# Shaping a nanobody against a FeoA-like domain

Target, the ferrous iron transporter FeoA-like domain-containing protein from Mucispirillum: MKLSDAVANNTYIISSLSCDNHSDTLRISALGFIPGSKIKLLQSSPYKICVIGSGKIAISDNMADMINVEK

Starting nanobody: QVQLQQSGGGLVQAGGSLRLSCAASGRISSIHIVGWFRQAPGKEREFVGGIILSDGDTTYADSVRGRFTISRDDAKATVYLQMNSLKPEDTAVYYCATDKITRRGGTNIYTFIWGQGTQVTVSS

Co-folded model of the target and the binder:
Amino acid sequence: MKLSDAVANNTYIISSLSCDNHSDTLRISALGFIPGSKIKLLQSSPYKICVIGSGKIAISDNMADMINVEK
Amino acid sequence: QVQLQQSGGGLVQAGGSLRLSCAASGRISSIHIVGWFRQAPGKEREFVGGIILSDGDTTYADSVRGRFTISRDDAKATVYLQMNSLKPEDTAVYYCATDKITRRGGTNIYTFIWGQGTQVTVSS
């Protein structure tokens, strides 16, 4: 499923990235969204907040649509 | 399929340098990026830097910018991570990765193929 459809207060594993180009893949990875890694979704509305490692990041709906996750 | 073989790790004193290698074999015409990642004990794997193979454009994590440089040797199908001014916090297992792409409905679906990992230890 897309991270954009994910439920808050859950931990997911990133399965893959759905990107239009190779540089978006590197940018998303540089923010910590790496296939095989765990993330925790703290909030899904009005905008998404994720915990990645020790940091928190707010992400756009467009970026969340590029990230595929599984529980 | 593509395989990645890593080399070049080890123990070095703070302020020192190491060069890591990531050699690709197999269907190397099918890969488009190479990324470097690292994982310290008890932490999630983090991005270090990457290169787009078509144009050589590079990206680095803020923590390593100005100290680490990615280069390549196309004849050897090898990407390098030059690590300078090493710090104890750079201690980790370093991984290289490349893309595996499946195209679906006009969208690229990226997963990674990983190298085996190389330990880098920086003593204070």
């Amino acid at each position: 499923m897309k991270l954009s459809d994910a439920v808050a207060n859950n931990t997911y594993i990133i399965s893959s990235l759905s990107c239009d180009n190779h540089s978006d893949t590197l940018r998303i990875s540089a923010l910590g969204f790496i296939p095989g890694s765990k993330i925790k979704l703290l909030q899904s509305s009005p905008y998404k907040i994720c915990v990645i490692g020790s940091g928190k990041i707010a992400i756009s709906d467009n970026m969340a649509d590029m990230i595929n996750v599984e529980k | 399929q593509v395989q990645l073989q890593q080399s070049g790790g080890g123990l070095v004193q703070a302020g020192g340098s190491l060069r890591l290698s990531c050699a690709a074999s197999g269907r190397i015409s099918s890969i488009h990026i190479v990324g470097w990642f690292r994982q310290a004990p008890g932490k999630e794997r983090e991005f270090v830097g990457g290169i787009i193979l078509s144009d050589g454009d590079t990206t680095y994590a803020d923590s390593v910018r100005g100290r680490f440089t990615i280069s390549r040797d196309d004849a050897k199908a090898t990407v390098y991570l030059q690590m300078n001014s090493l710090k104890p916090e750079d201690t980790a297992v370093y991984y290289c990765a490349t893309d595996k792409i499946t195209r679906r409905g006009g969208t690229n679906i990226y997963t990674f193929i990983w190298g085996q990992g190389t330990q880098v230890t920086v003593s204070s």

The site centres on a target helix carrying H22, S23, T25, L26, S29 and A30. Nearby are the target's strand S16–S18 and loop residues C19, I34 and P35. The nanobody's CDR1 and CDR2 meet the helix, CDR3 follows the strand and reaches the helix, and framework residues F37, F47 and W114 cover the target's S29, A30 and I34.

Numbering is sequential along each chain, with no antibody scheme applied. Nothing here is measured: every structure and effect is a prediction. The starting nanobody is the first running best.

## 1. I51→D + I109→L + F112→I

Binder I51 grazes target L26, I109 rests on target S18, and F112 lies against target T25 and P35. The design is expected to be a much weaker binder. No reliable binding arrangement emerges, and the replacements cannot be judged separately.

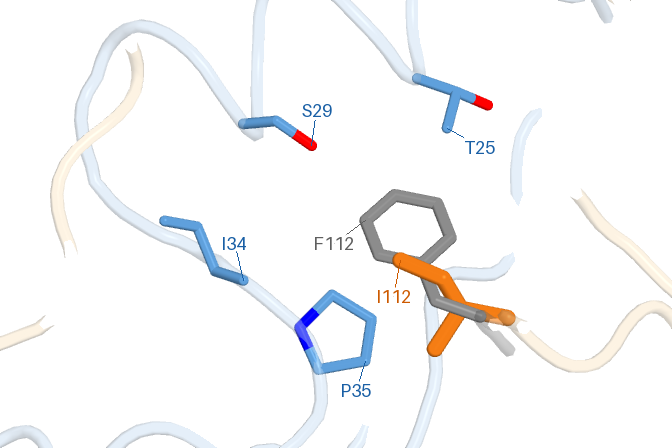
F112→I is overlaid on the earlier pose near target T25, S29, I34 and P35, with the old side chain gray, the new one orange and the target blue. Only one of the repeated predictions is pictured each time, with dashes for its possible hydrogen bonds; a bond that most other predictions lack is treated as absent in the text.

## 2. F112→N

Here only the ring against target T25 and P35 changes. This is expected to reduce affinity sharply. The complex becomes uncertain, plausibly because a small polar amide cannot supply the broad nonpolar face that suits proline and threonine's methyl group.

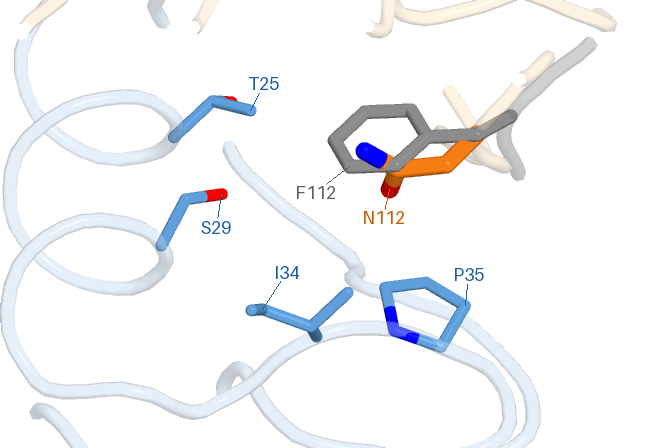
F112→N is shown with target T25, S29, I34 and P35.

## 3. G50→Y + T107→I + I109→Y

Binder G50 brushes target L26, while T107 and I109 both contact target S18. A far weaker binder is expected. Its placement is unresolved; each replacement adds bulk, so crowding is one possibility.

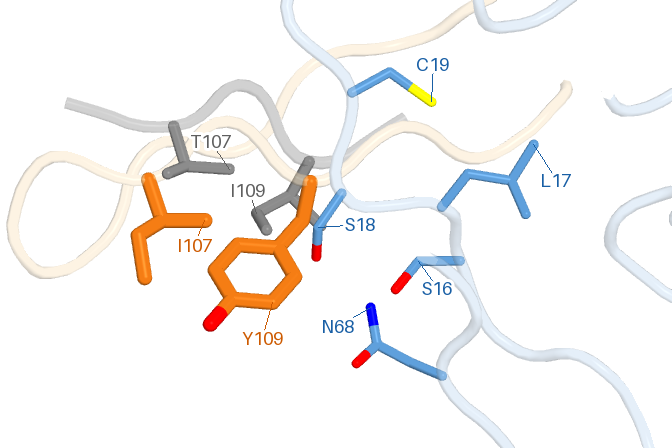
I109→Y and T107→I appear beside target S16 to C19 and N68.

## 4. Y110→W

Binder Y110 forms a backbone-to-backbone hydrogen bond with target L17, touches target L17, C19, H22 and T25, and hydrogen-bonds to that H22. The replacement is expected to reduce affinity. No dependable pose results, and the larger double ring may fit poorly between strand and helix.

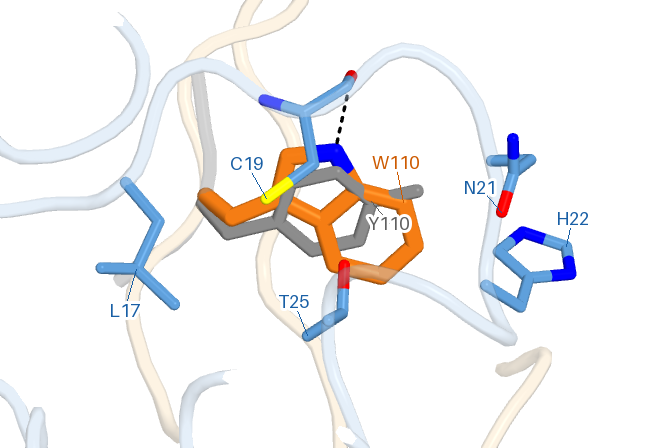
Y110→W is shown with target L17, C19, N21, H22 and T25.

## 5. Y110→F

The same tyrosine, seated between target L17 and H22, loses just its hydroxyl. This design is expected to be a weaker binder.

F110 keeps the backbone bond and contacts with target L17 and T25, but loses target C19 and H22. Binder I52 gains target H22, while N108 loses its backbone bond to target C19 and F112 leaves target T25. With tryptophan also disfavored, tyrosine's particular shape and polar tip may help seat CDR3.

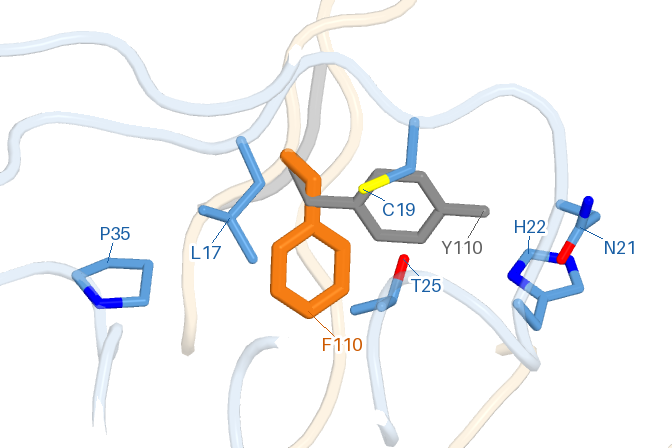
Y110→F sits among target L17, C19, N21, H22, T25 and P35.

## 6. I33→V + G50→D + I52→V

Binder I33 contacts target H22, T25 and L26, G50 skims target L26, and I52 meets target S23 and L26. Together the replacements are expected to reduce affinity greatly. The pose is uncertain. A charge beside leucine could be costly, but the shortened isoleucines could also matter.

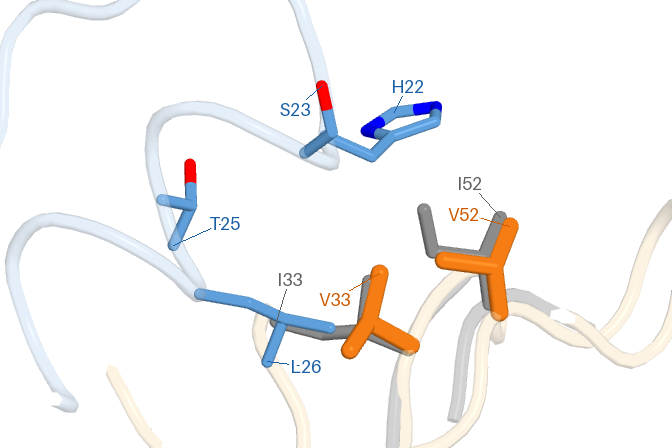
I33→V and I52→V are overlaid on the earlier pose by target H22, S23, T25 and L26.

## 7. I33→L + I52→H + Y110→W

The binder's two isoleucines share target L26, and Y110 spans target L17 to T25. The result is expected to be a much weaker binder, with no trustworthy pose. Tryptophan is already disfavored alone, and the other replacements may add to the cost.

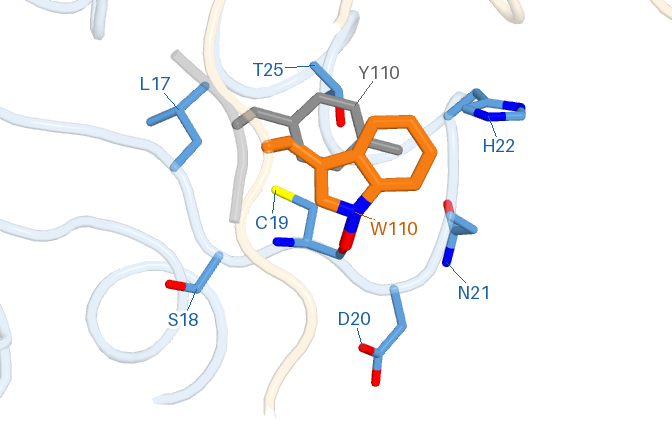
Y110→W is drawn with target L17 to H22 and T25.

## 8. I33→A

Binder I33, pressed against target H22, T25 and L26, is cut back to a methyl side chain. This is expected to enhance affinity greatly, and the design becomes the running best.

A33 only grazes target H22 and L26. However, binder I52 and D99 now reach target H22, D99 with a hydrogen bond. Binder T107 and I109 loosen from target S18, and N108 loses its backbone bond to target C19. Isoleucine probably takes up room that the histidine needs to settle against a polar partner, so a residue can make contacts and still be in the way.

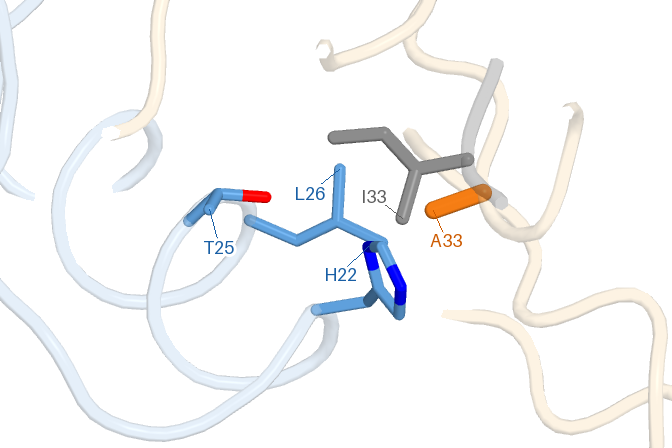
I33→A faces target H22, T25 and L26.

## 9. G50→V + T107→S + Y110→N

Binder G50 and T107 lightly touch target L26 and S18, respectively. Y110 now contacts target C19, N21, H22 and T25 and hydrogen-bonds to the target backbone at L17 and N21. A large reduction in affinity is expected. No clear pose forms; losing the ring is a plausible, though unisolated, cause.

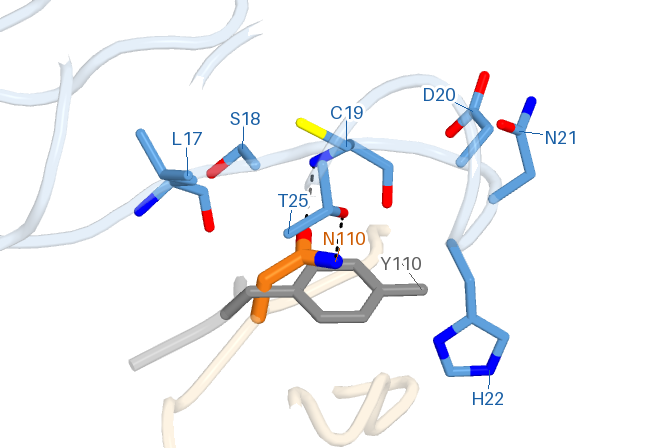
Y110→N is shown with target L17 to H22 and T25.

## 10. H32→D + A33→F + I52→S

Binder H32 leans on target H22, A33 grazes target H22 and L26, and I52 touches both plus target S23. This design is expected to be a far weaker binder. Its position is unsettled. Phenylalanine may refill the space alanine opens, though the other replacements could contribute.

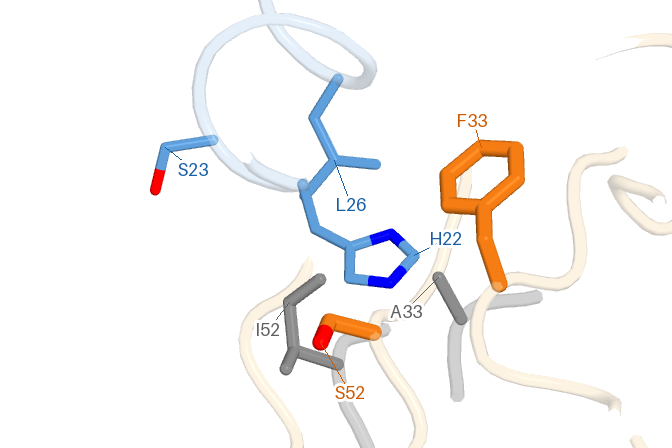
I52→S and A33→F appear with target H22, S23 and L26.

## 11. G35→D

Binder G35, in CDR1, lies just within reach of target L26. Its replacement is expected to reduce affinity severely. The complex is poorly defined, probably because aspartate forces both volume and charge into a tight spot beside leucine.

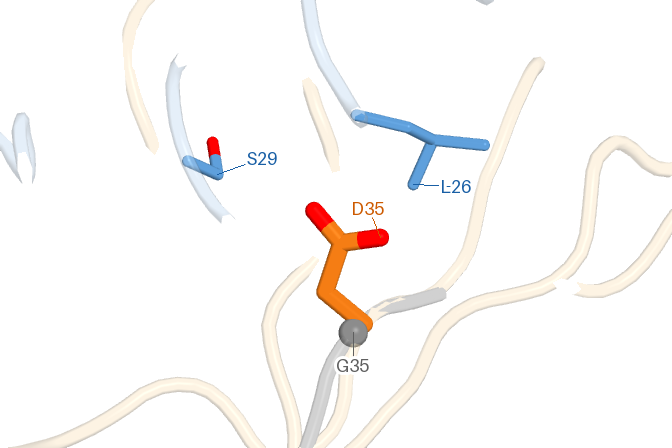
G35→D is drawn near target L26 and S29.

## 12. I28→T + A33→T + I101→V

Binder I28 has no lasting contact with the target, A33 brushes target H22 and L26, and I101 rests on target H22. The design is expected to be a stronger binder and takes over as the running best, carrying all its replacements forward.

T33 fits more closely against target H22 and L26, V101 keeps target H22, and T28 stays clear. Binder T111 gains target S16, while I52 loses target H22 and L26. Threonine may fill the space without isoleucine's crowding, but the gain belongs to the combination.

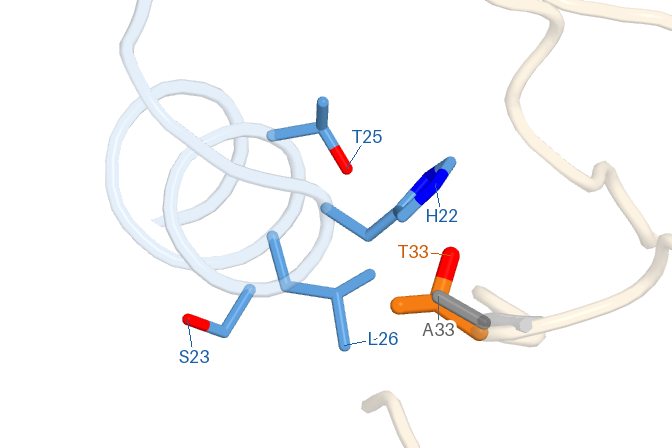
A33→T is shown with target H22, S23, T25 and L26.

## 13. G35→A

A methyl group is added where binder G35 skims target L26. Affinity is expected to fall. A35 still only grazes that leucine, and binder F112 loses target T25. Since aspartate is also disfavored, this position probably has little room for any side chain.

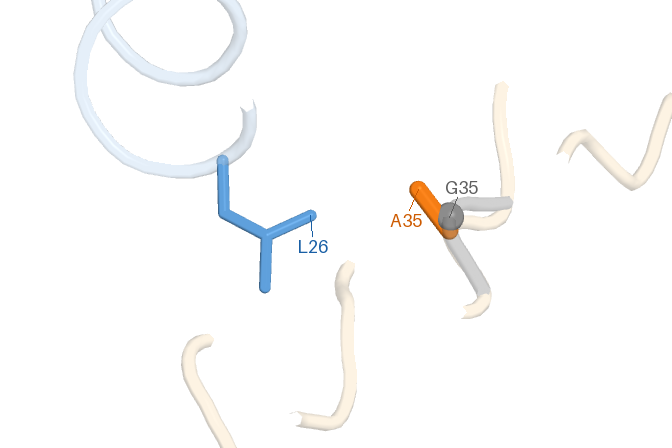
G35→A appears beside target L26.

## 14. T33→D + Y110→S + F112→M

Binder T33 contacts target H22 and L26, Y110 lies along target C19, N21, H22 and T25 with its backbone bonded to target L17, and F112 covers target T25 and P35. A much weaker binder is expected. No convincing pose remains, perhaps because both rings go while a charge arrives near leucine.

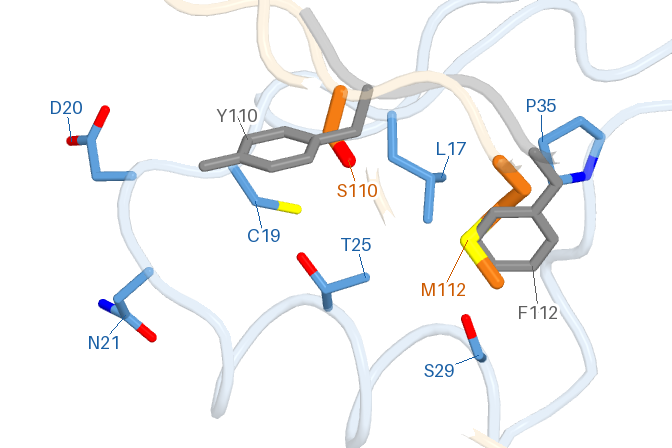
Y110→S and F112→M are shown with target L17, C19, D20, N21, T25, S29 and P35.

## 15. I109→V

Binder I109, which rests on target S18, is shortened by one carbon. Affinity is expected to stay about the same, and design 12 remains the running best.

V109 lightly touches target S16, L17, S18 and N68. Binder Y110 gains a hydrogen bond to target N21's backbone, while T111 loses target S16. The extra carbon seems to matter little on this largely polar surface.

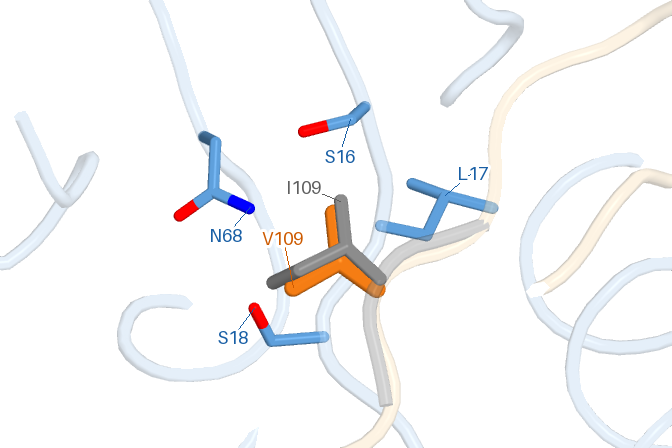
I109→V lies by target S16, L17, S18 and N68.

## 16. H32→D

Binder H32 leans on target H22. Replacing it is expected to reduce affinity.

D32 keeps that contact, and binder N108 gains hydrogen bonds to the target backbone at C19 and D20. However, binder V101 loses target H22 and T111 loses target S16. The histidine ring may support the packing around target H22 better than a short carboxylate does.

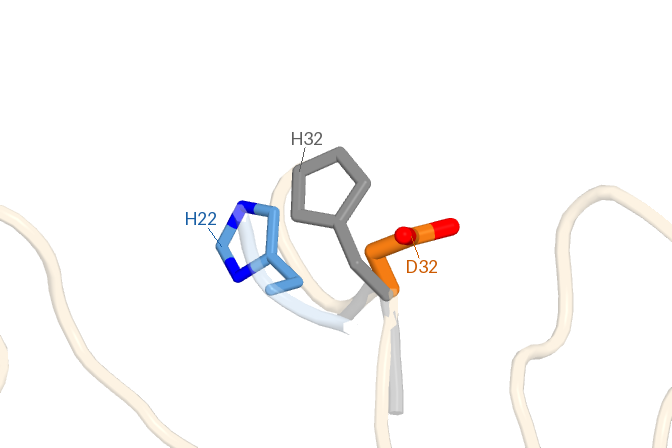
H32→D is drawn with target H22.

## 17. H32→Q + I52→W + I109→Q

Binder H32, I52 and I109 contact target H22, S23 and S18, respectively. The design is expected to be a far weaker binder.

Q32 hydrogen-bonds to target H22 and Q109 to target S16. W52 bonds to target S23's backbone and spreads over target S23, L26 and R27. Binder Y110 gains a bond to target H22's backbone, and F112 shifts from target T25 to S29. These contacts do not explain so large a loss.

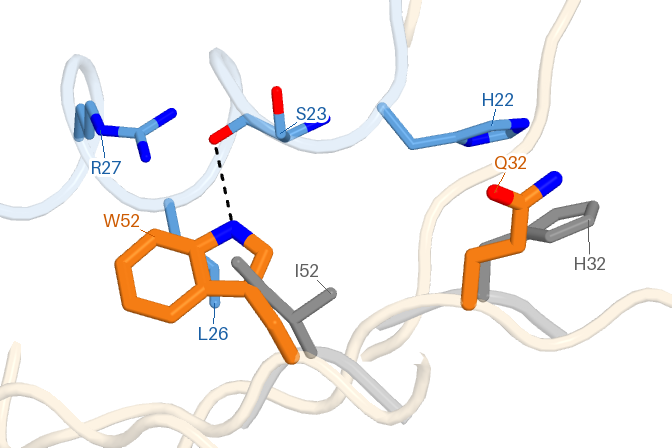
I52→W and H32→Q are shown with target H22, S23, L26 and R27.

## 18. H32→Q + D99→Y + I109→F

Binder H32 touches target H22, D99 contacts and hydrogen-bonds to target H22 and T25, and I109 rests on target S18. These replacements are expected to reduce affinity sharply.

Y99 lies against target T25 and L26 and bonds to target S29, while F109 covers target S16, S18 and N68. Binder Q32 and T33 bond to target H22, but V101 loses it and F112 leaves target T25. Losing aspartate's polar anchor may outweigh the new contacts, although that change is not tested alone.

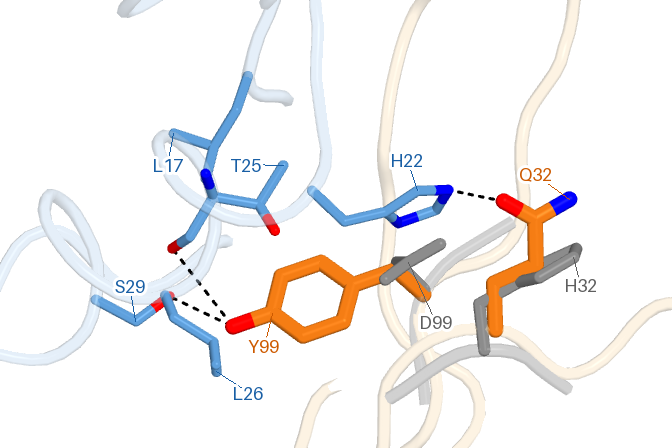
D99→Y and H32→Q appear with target L17, H22, T25, L26 and S29.

## What this target wants

Design 12 is the overall best. It differs from the start by I28→T + I33→T + I101→V, has a confidently predicted interface, and is expected to be a much stronger binder.

Its sequence: QVQLQQSGGGLVQAGGSLRLSCAASGRTSSIHTVGWFRQAPGKEREFVGGIILSDGDTTYADSVRGRFTISRDDAKATVYLQMNSLKPEDTAVYYCATDKVTRRGGTNIYTFIWGQGTQVTVSS

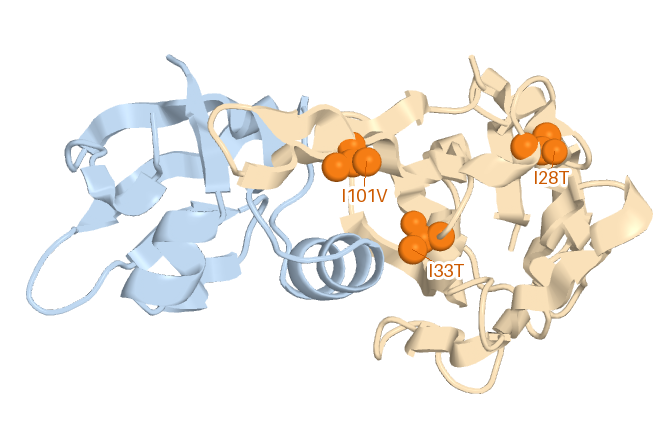
The whole final complex shows the target in pale blue, the binder in pale orange and the changed side chains as orange spheres.

The predictions favor a close, uncrowded fit around target H22 and L26. Binder position 33 does best with a small, uncharged side chain, alanine or threonine, and position 35 with glycine. Binder H32 and V101 flank target H22, while D99 hydrogen-bonds to it and to target T25.

In CDR3, they favor tyrosine at 110, with its backbone paired to target L17, and phenylalanine at 112 against target T25 and P35. Position 109 accepts isoleucine or valine. The binder's framework, never varied, adds aromatic cover from F37, F47 and W114 over target S29, A30 and I34, and E44 bonds to target K38's backbone.

The predictions argue against bulk at binder positions 33 and 35, aspartate at 32 or 35, and replacing either CDR3 ring at 110 or 112. Extra hydrogen bonds are not enough to raise predicted affinity, especially when the existing packing on target H22 or T25 gives way.